Design review of a minibinder for a Sphingomonas parva BLUF domain-containing protein

A tyrosine on a target helix was the most distinctive residue of this site, touched by two helices of the starting 81-residue minibinder. The target was a BLUF domain-containing protein from Sphingomonas parva, possibly one domain of it. All structures and changes in binding described here came from computation, not measurement.

Target sequence: MLSETLLRKRHEGKTRTASGWRRPEEGTTLKTLLFVSASRIERTEEAEQLRAIVAAGRRRNASLGVYSALVAARGHFGEVVDGPEDHVDAVMATIAGDPRHERVKVVLEQTVAGAPPRPGMDLVYSGGSLYVARYITPLIELDRGARDQAELASQLLYMIRELARACPS

Starting binder: MRIRVKGEDIELDLYIDTKDRKEFLDKAIKYMDELDEIAQENKGKKIKITLEFGESGKLISKQHQQLFYDEIKYLNKIAKQ

Modelled complex:
Amino acid sequence: MLSETLLRKRHEGKTRTASGWRRPEEGTTLKTLLFVSASRIERTEEAEQLRAIVAAGRRRNASLGVYSALVAARGHFGEVVDGPEDHVDAVMATIAGDPRHERVKVVLEQTVAGAPPRPGMDLVYSGGSLYVARYITPLIELDRGARDQAELASQLLYMIRELARACPS
Amino acid sequence: MRIRVKGEDIELDLYIDTKDRKEFLDKAIKYMDELDEIAQENKGKKIKITLEFGESGKLISKQHQQLFYDEIKYLNKIAKQ
Repeated sequence: MLSETLLRKRHEGKTRTASGWRRPEEGTTLKTLLFVSASRIERTEEAEQLRAIVAAGRRRNASLGVYSALVAARGHFGEVVDGPEDHVDAVMATIAGDPRHERVKVVLEQTVAGAPPRPGMDLVYSGGSLYVARYITPLIELDRGARDQAELASQLLYMIRELARACPS
Repeated sequence: MRIRVKGEDIELDLYIDTKDRKEFLDKAIKYMDELDEIAQENKGKKIKITLEFGESGKLISKQHQQLFYDEIKYLNKIAKQ
């Protein structure tokens, strides 16, 4: 009966706050967010700009307890952002305003249980793969008619997480 | 992982023979792109592409294995028309 969004809001309202004050401690809400976007980076500058994005992202994420994993394929981005809910939201606001991409679309957003991630950022794939891009471009653009949008977002999440597990630390 | 391509003018076996997850994924993605080229070049020639993971499948999740199976299914459709 109740929607997932409505239930999520009610669970957030179940904290022990009686008079409207609550200091979150061990009950910090964690969020996973996946977005896709179209790159504005020129092909000849891509390697340098991606290195700069990752270096800045590592510093930002370390200060916020956030982990993110970036895929760059054929002029498009996919990125997972994990961490405390408020910090993920702050990171996403910064990312959404970044002029190096456009048509930023959050395609998956969920509250998760467990421990905060190890902070950082990885570029888990950069290249021209049509296979990899096939999981990003339909999410930005109109569906090719053969796939469920929610299913495709879930598949991209799995791909990014598997690529991230393969990254050397 | 083993990928076979079989058709009138083509017979190809591709292998990934590694225990390293990073190497496996890099090669698997590269093979998917090479197979895309093969499927495009062989439209209407009734080729068939098959995929088996074997022991290397343990390097990735079942969900990720399914993504590779879905790609092979897609490429076979392209090769038919």

That tyrosine was Tyr131. Residues numbered above 100 are the target's, and lower numbers are the binder's unless stated otherwise. Binder helix 1 ran from Ala166 past Tyr131 to Arg134, while helix 3 lay against Tyr131, Arg134, Tyr135 and the stretch from Gln155 to Glu162. Each variant was made from, and compared with, the best design so far, called the reference.

The predicted outcome of Lys22His, Asp33Lys and Leu67Val was a large loss of target engagement. Lys22 had touched Ala166, Asp33 had hydrogen-bonded to Ser129 and the backbone of Leu130 and Tyr131, and Leu67 had rested against Tyr135, Gln155 and Met159. The variant could not be placed reliably. Lysine cannot accept hydrogen bonds as aspartate does, and valine has less reach than leucine, but no single cause was isolated.

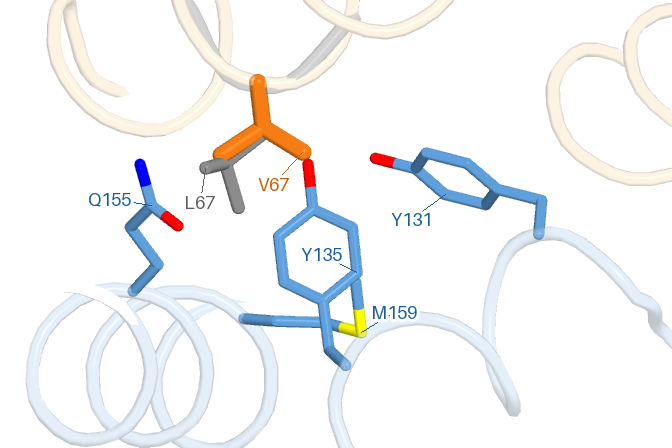
Leu67Val near Tyr131, Tyr135, Gln155 and Met159, with the variant laid onto the earlier pose (old side chain gray, new one orange, target residues blue). These views use one predicted model apiece and draw its polar contacts as dashes; the text counts only contacts that most of the models share.

For modelled binding, Gln63Glu was beneficial. This helix 3 position lay against Tyr158 both before and after, so the contacts did not explain the gain from adding a negative charge. The variant became the reference.

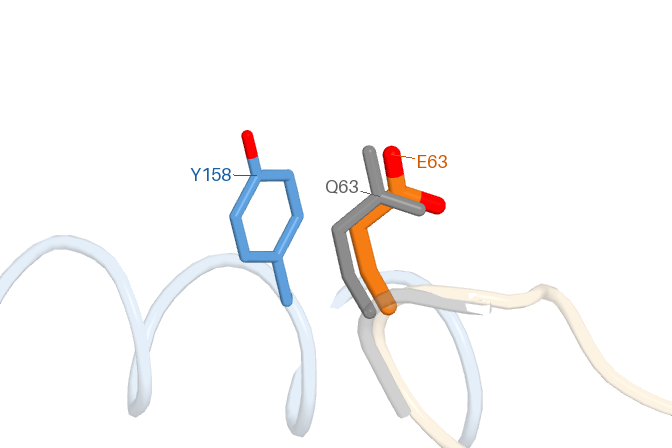
Gln63Glu beside target Tyr158.

Arg21Leu with His64Tyr made for a much worse predicted binder. Arg21 on helix 1 had touched Arg165 and Ala166 and hydrogen-bonded to the Arg165 backbone, while His64 on helix 3 had leaned on Glu162. No dependable complex emerged, leaving no new contacts to explain the loss.

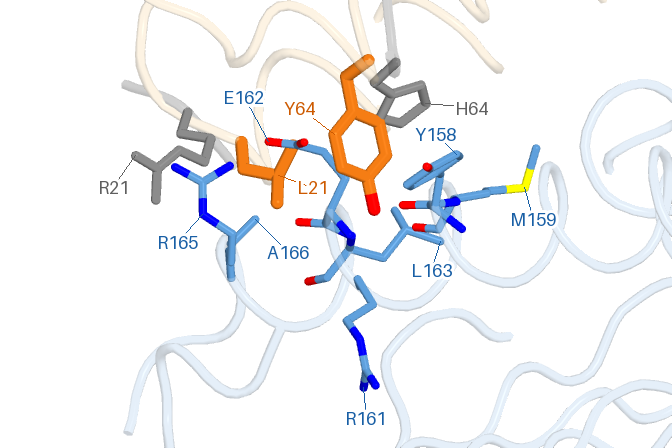
His64Tyr and Arg21Leu laid onto the earlier pose, near target Tyr158, Met159, Glu162, Arg165 and Ala166.

In silico, the affinity of the Gly57Ala and Glu71Tyr variant was on par with the reference. Position 57 in helix 2 had no lasting target contact in either form. Tyr71 kept the contact with Tyr131 and traded the glutamate's salt bridge to Arg134 for packing against it, suggesting that this charge pair was replaceable. Neither replacement was kept.

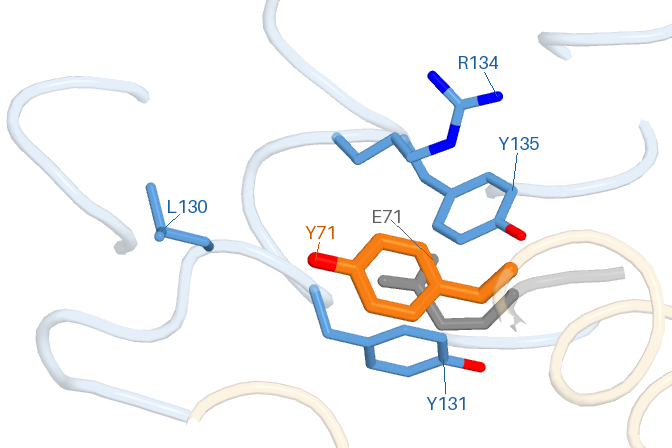
Glu71Tyr among target Leu130, Tyr131, Arg134 and Tyr135.

The variant with His64Tyr alone was predicted to bind about as well as the reference. The larger ring still met Glu162 and also reached Met159, without evident benefit. It was not adopted, but it showed that tyrosine here could not by itself account for the earlier loss.

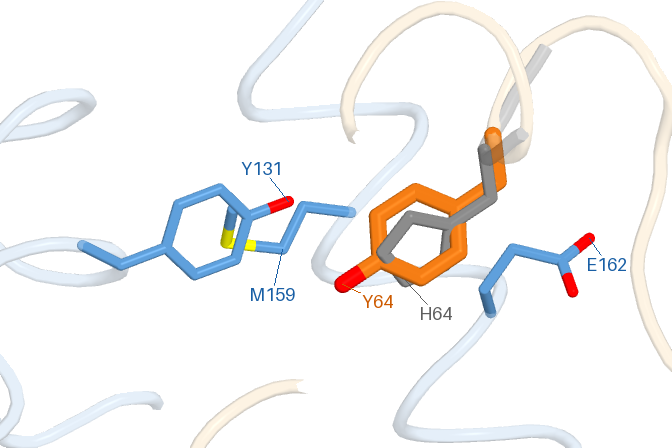
His64Tyr with target Tyr131, Met159 and Glu162.

The computed outcome of Arg21His and Met32Arg was a steep loss. The arginine's contacts with Arg165 and Ala166 and the methionine's with Tyr131 gave way to an uncertain pose. Putting a charge in place of a nonpolar helix 1 side chain against that ring may have been costly, though the two effects were not separated.

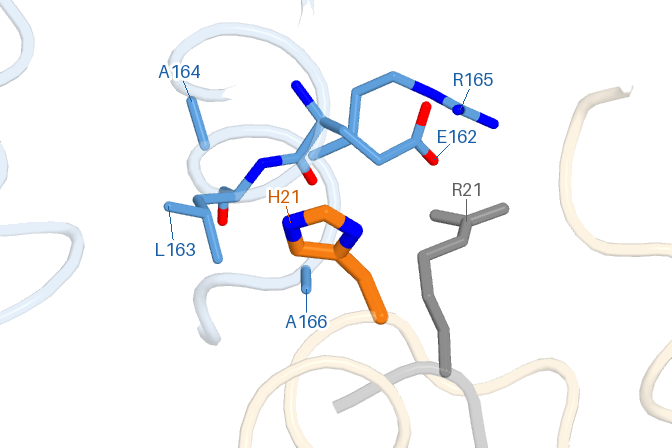
Arg21His laid onto the earlier pose, near target Glu162, Leu163, Arg165 and Ala166.

For predicted binding, Arg21Leu with Asp36Tyr was favorable. Leu21 still sat against Arg165 and Ala166, giving up the backbone hydrogen bond but removing a positive charge close to Arg165. At position 36 on helix 1, a salt bridge to Arg134 was exchanged for packing on Leu130. Leu59 gained a backbone hydrogen bond to Arg165, while contacts from Lys22, Leu25 and Ile60 lapsed. Less repulsion and more nonpolar contact could each have helped, and both replacements entered the reference. Leucine at 21 was evidently acceptable in this combination.

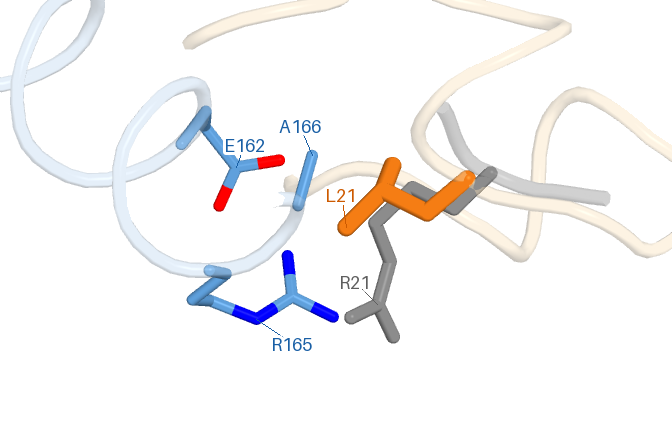
Arg21Leu beside target Glu162, Arg165 and Ala166.

Glu34Leu made for an essentially unchanged binder in the model. Although on helix 1, neither side chain engaged the target consistently, and the reference stood.

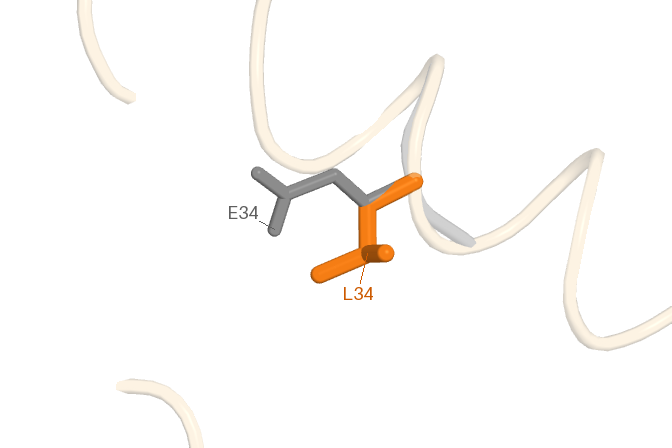
Glu34Leu, with no target residue near enough to draw.

In silico, affinity with Met32Asn and Asp33Phe fell far below the reference. No credible pose replaced the one in which Met32 covered Tyr131 and Asp33 bonded to Ser129 and the following backbone. Asparagine offers little nonpolar surface, and phenylalanine cannot make those hydrogen bonds. Either change could have been responsible.

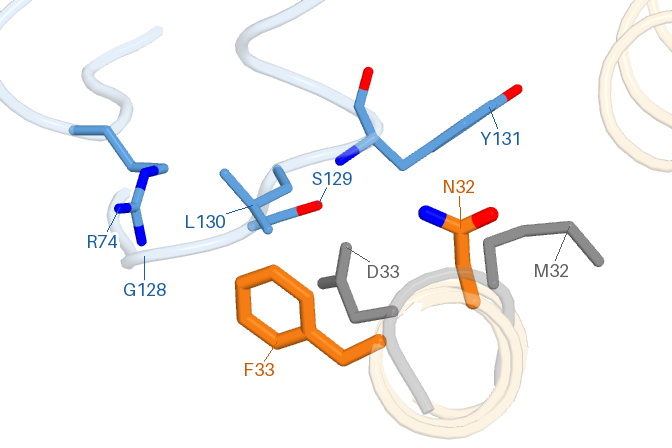
Asp33Phe and Met32Asn laid onto the earlier pose, near the target's Arg74, Gly128, Ser129, Leu130 and Tyr131.

The Ile29Leu variant was predicted to bind far worse. Leucine touched the same residues from helix 1 as isoleucine had, namely Tyr125, Tyr131 and Val132, but Asp33 lost its hydrogen bond to the Tyr131 backbone. Since the two side chains differ only in branching, this hydrophobic patch appeared to need a precise shape, perhaps to keep the nearby aspartate seated.

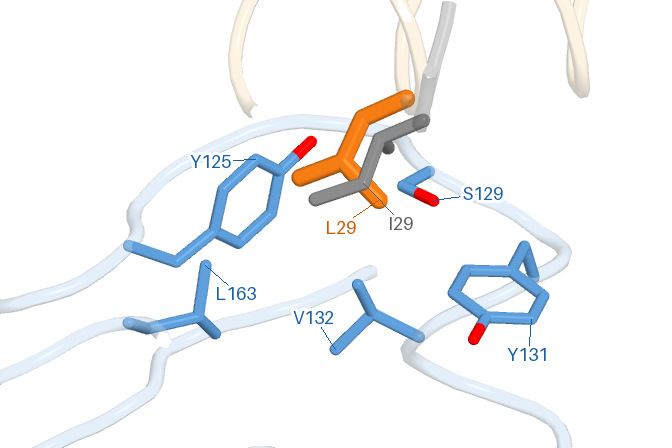
Ile29Leu among target Tyr125, Ser129, Tyr131, Val132 and Leu163.

The modelled outcome of Leu21Ile, Ile29Thr and Leu59Glu was a marked loss. Ile21 kept Ala166 but no longer touched Arg165, and Glu59 preserved the backbone bond to Arg165. Thr29 only grazed Ser129, Tyr131 and Val132 and left Tyr125 behind. Threonine branches like isoleucine but is smaller and polar, making poor filling of this patch a likely, though unisolated, cause.

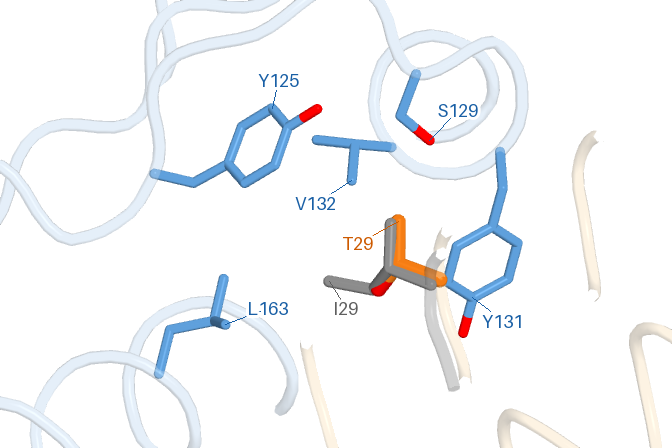
Ile29Thr near target Tyr125, Ser129, Tyr131, Val132 and Leu163.

For computed binding, the helix 3 set His64Tyr, Phe68Leu and Glu71Tyr was beneficial. Tyr64 added Met159 and a hydrogen bond to Tyr131 to its Glu162 contact, and Leu68 stayed against Tyr131. Tyr71 gave up the salt bridge and lay against Tyr131, Arg134 and Tyr135. Lys22 regained Ala166, and Leu25 and Ile60 regained Glu162. Both tyrosines had appeared in neutral variants of an earlier reference, so the smaller leucine may have made room for them, but it was never tested alone. All three were carried forward.

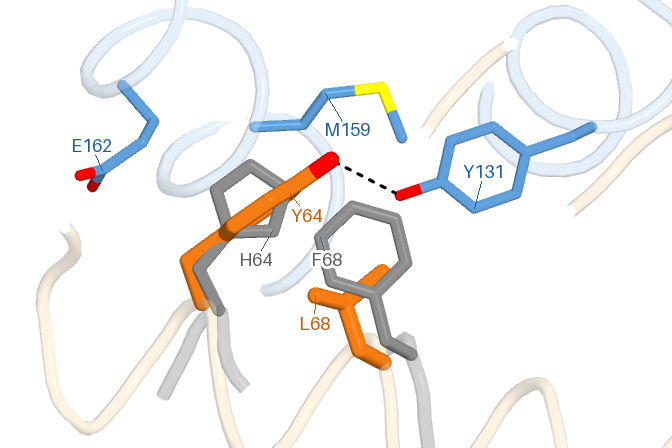
His64Tyr and Phe68Leu with target Tyr131, Met159 and Glu162.

Lys27Ile made for a binder of similar predicted strength. This helix 1 position had no persistent contact before or after. Leu68 lost touch with Tyr131 and Asp70 lost a hydrogen bond to Gln155, apparently at little cost. The replacement was not kept.

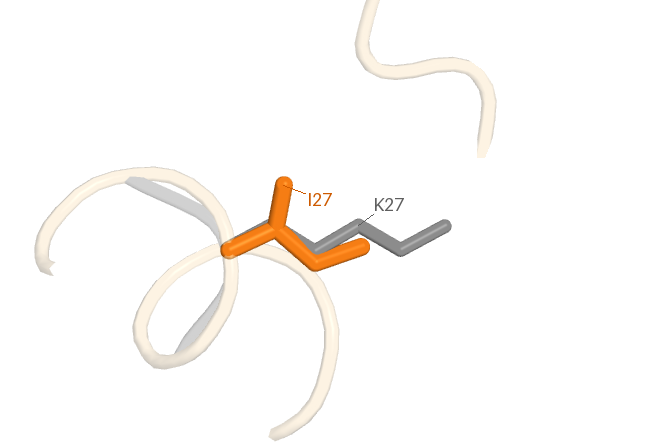
Lys27Ile, with no target residue close enough to show.

In silico, the Tyr64Val variant's affinity was level with the reference. Valine touched Tyr158 and Glu162, giving up Met159 and the hydrogen bond to Tyr131, while Ile29 and Leu67 also lost contact with Tyr131. The tyrosine's hydrogen bond therefore seemed dispensable, though Tyr64 stayed in the reference.

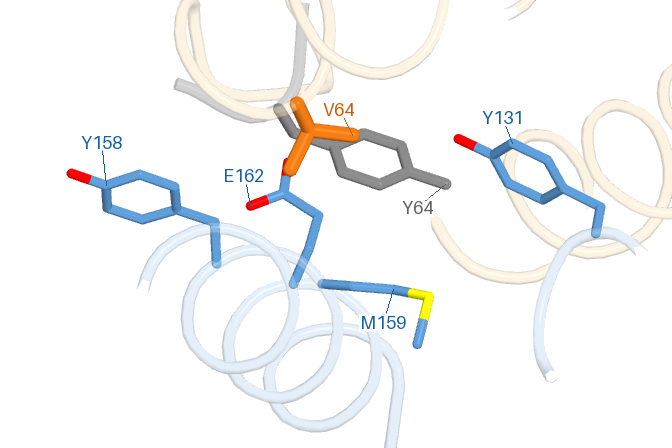
Tyr64Val among target Tyr131, Tyr158, Met159 and Glu162.

The variant carrying Arg4Lys, Asp13Glu and Lys30Phe was expected to bind about as well. These positions, on strand 1, strand 2 and helix 1 respectively, formed no stable target contact with either side chain. None was adopted.

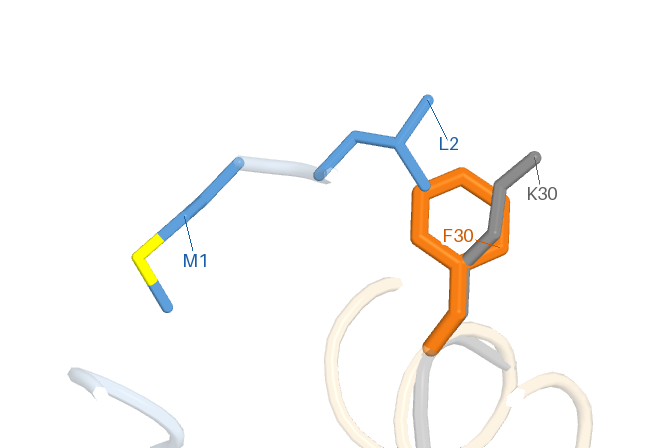
Lys30Phe near the target's Met1 and Leu2, with the old binder laid onto the new pose.

The predicted outcome of Tyr36Leu was no appreciable change. Leucine rested on Leu130 as tyrosine had, suggesting that an aromatic ring was unnecessary there. Asp70's bond to Gln155 and Tyr71's contact with Tyr135 lapsed, and the reference kept Tyr36.

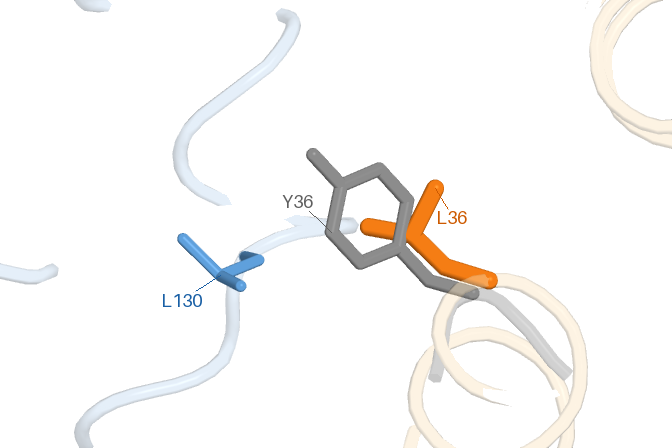
Tyr36Leu beside target Leu130.

For modelled binding, Ser61His was neutral. Both versions of this loop residue hydrogen-bonded to Glu162, including through the backbone. Histidine also pressed against Glu162 and Arg165, but the added contact brought no clear gain and it was not kept.

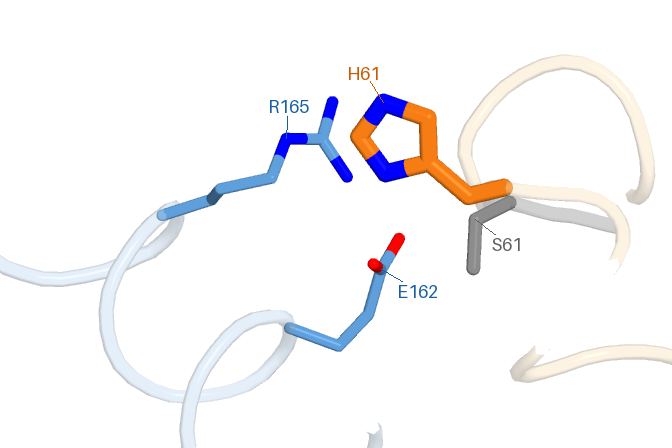
Ser61His with target Glu162 and Arg165.

The best design overall carried Arg21Leu, Asp36Tyr, Gln63Glu, His64Tyr, Phe68Leu and Glu71Tyr. It was predicted to bind far better than the start, with a confidently modelled interface.

Final binder: MRIRVKGEDIELDLYIDTKDLKEFLDKAIKYMDELYEIAQENKGKKIKITLEFGESGKLISKEYQQLLYDYIKYLNKIAKQ

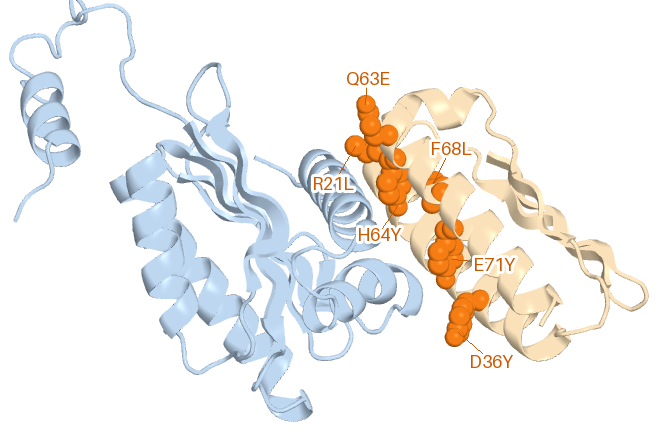
The whole final complex, with the target pale blue, the binder pale orange and side chains that differ from the start as orange spheres.

The predictions favored a binder that surrounded Tyr131 with well-fitted, largely nonpolar side chains. The clearest requirement was isoleucine at 29, against Tyr125, Tyr131 and Val132, where even leucine was costly. They also favored keeping Met32 on Tyr131, Asp33 bonded to Ser129 and the adjoining backbone, and Leu67 against Tyr135 and Met159, although these were only changed in combinations.

Around that core, the predictions favored glutamate at 63 beside Tyr158, leucine at 21 near Arg165 together with tyrosine at 36 on Leu130, and Tyr64, Leu68 and Tyr71 as a set. Leucine served equally at 36, valine at 64 and histidine at 61, and the salt bridges to Arg134 could be given up. Changes away from the interface brought no predicted gain. The changes to avoid were reshaping or shrinking position 29 and, less certainly, making position 32 polar or charged or removing the hydrogen-bond acceptor at 33.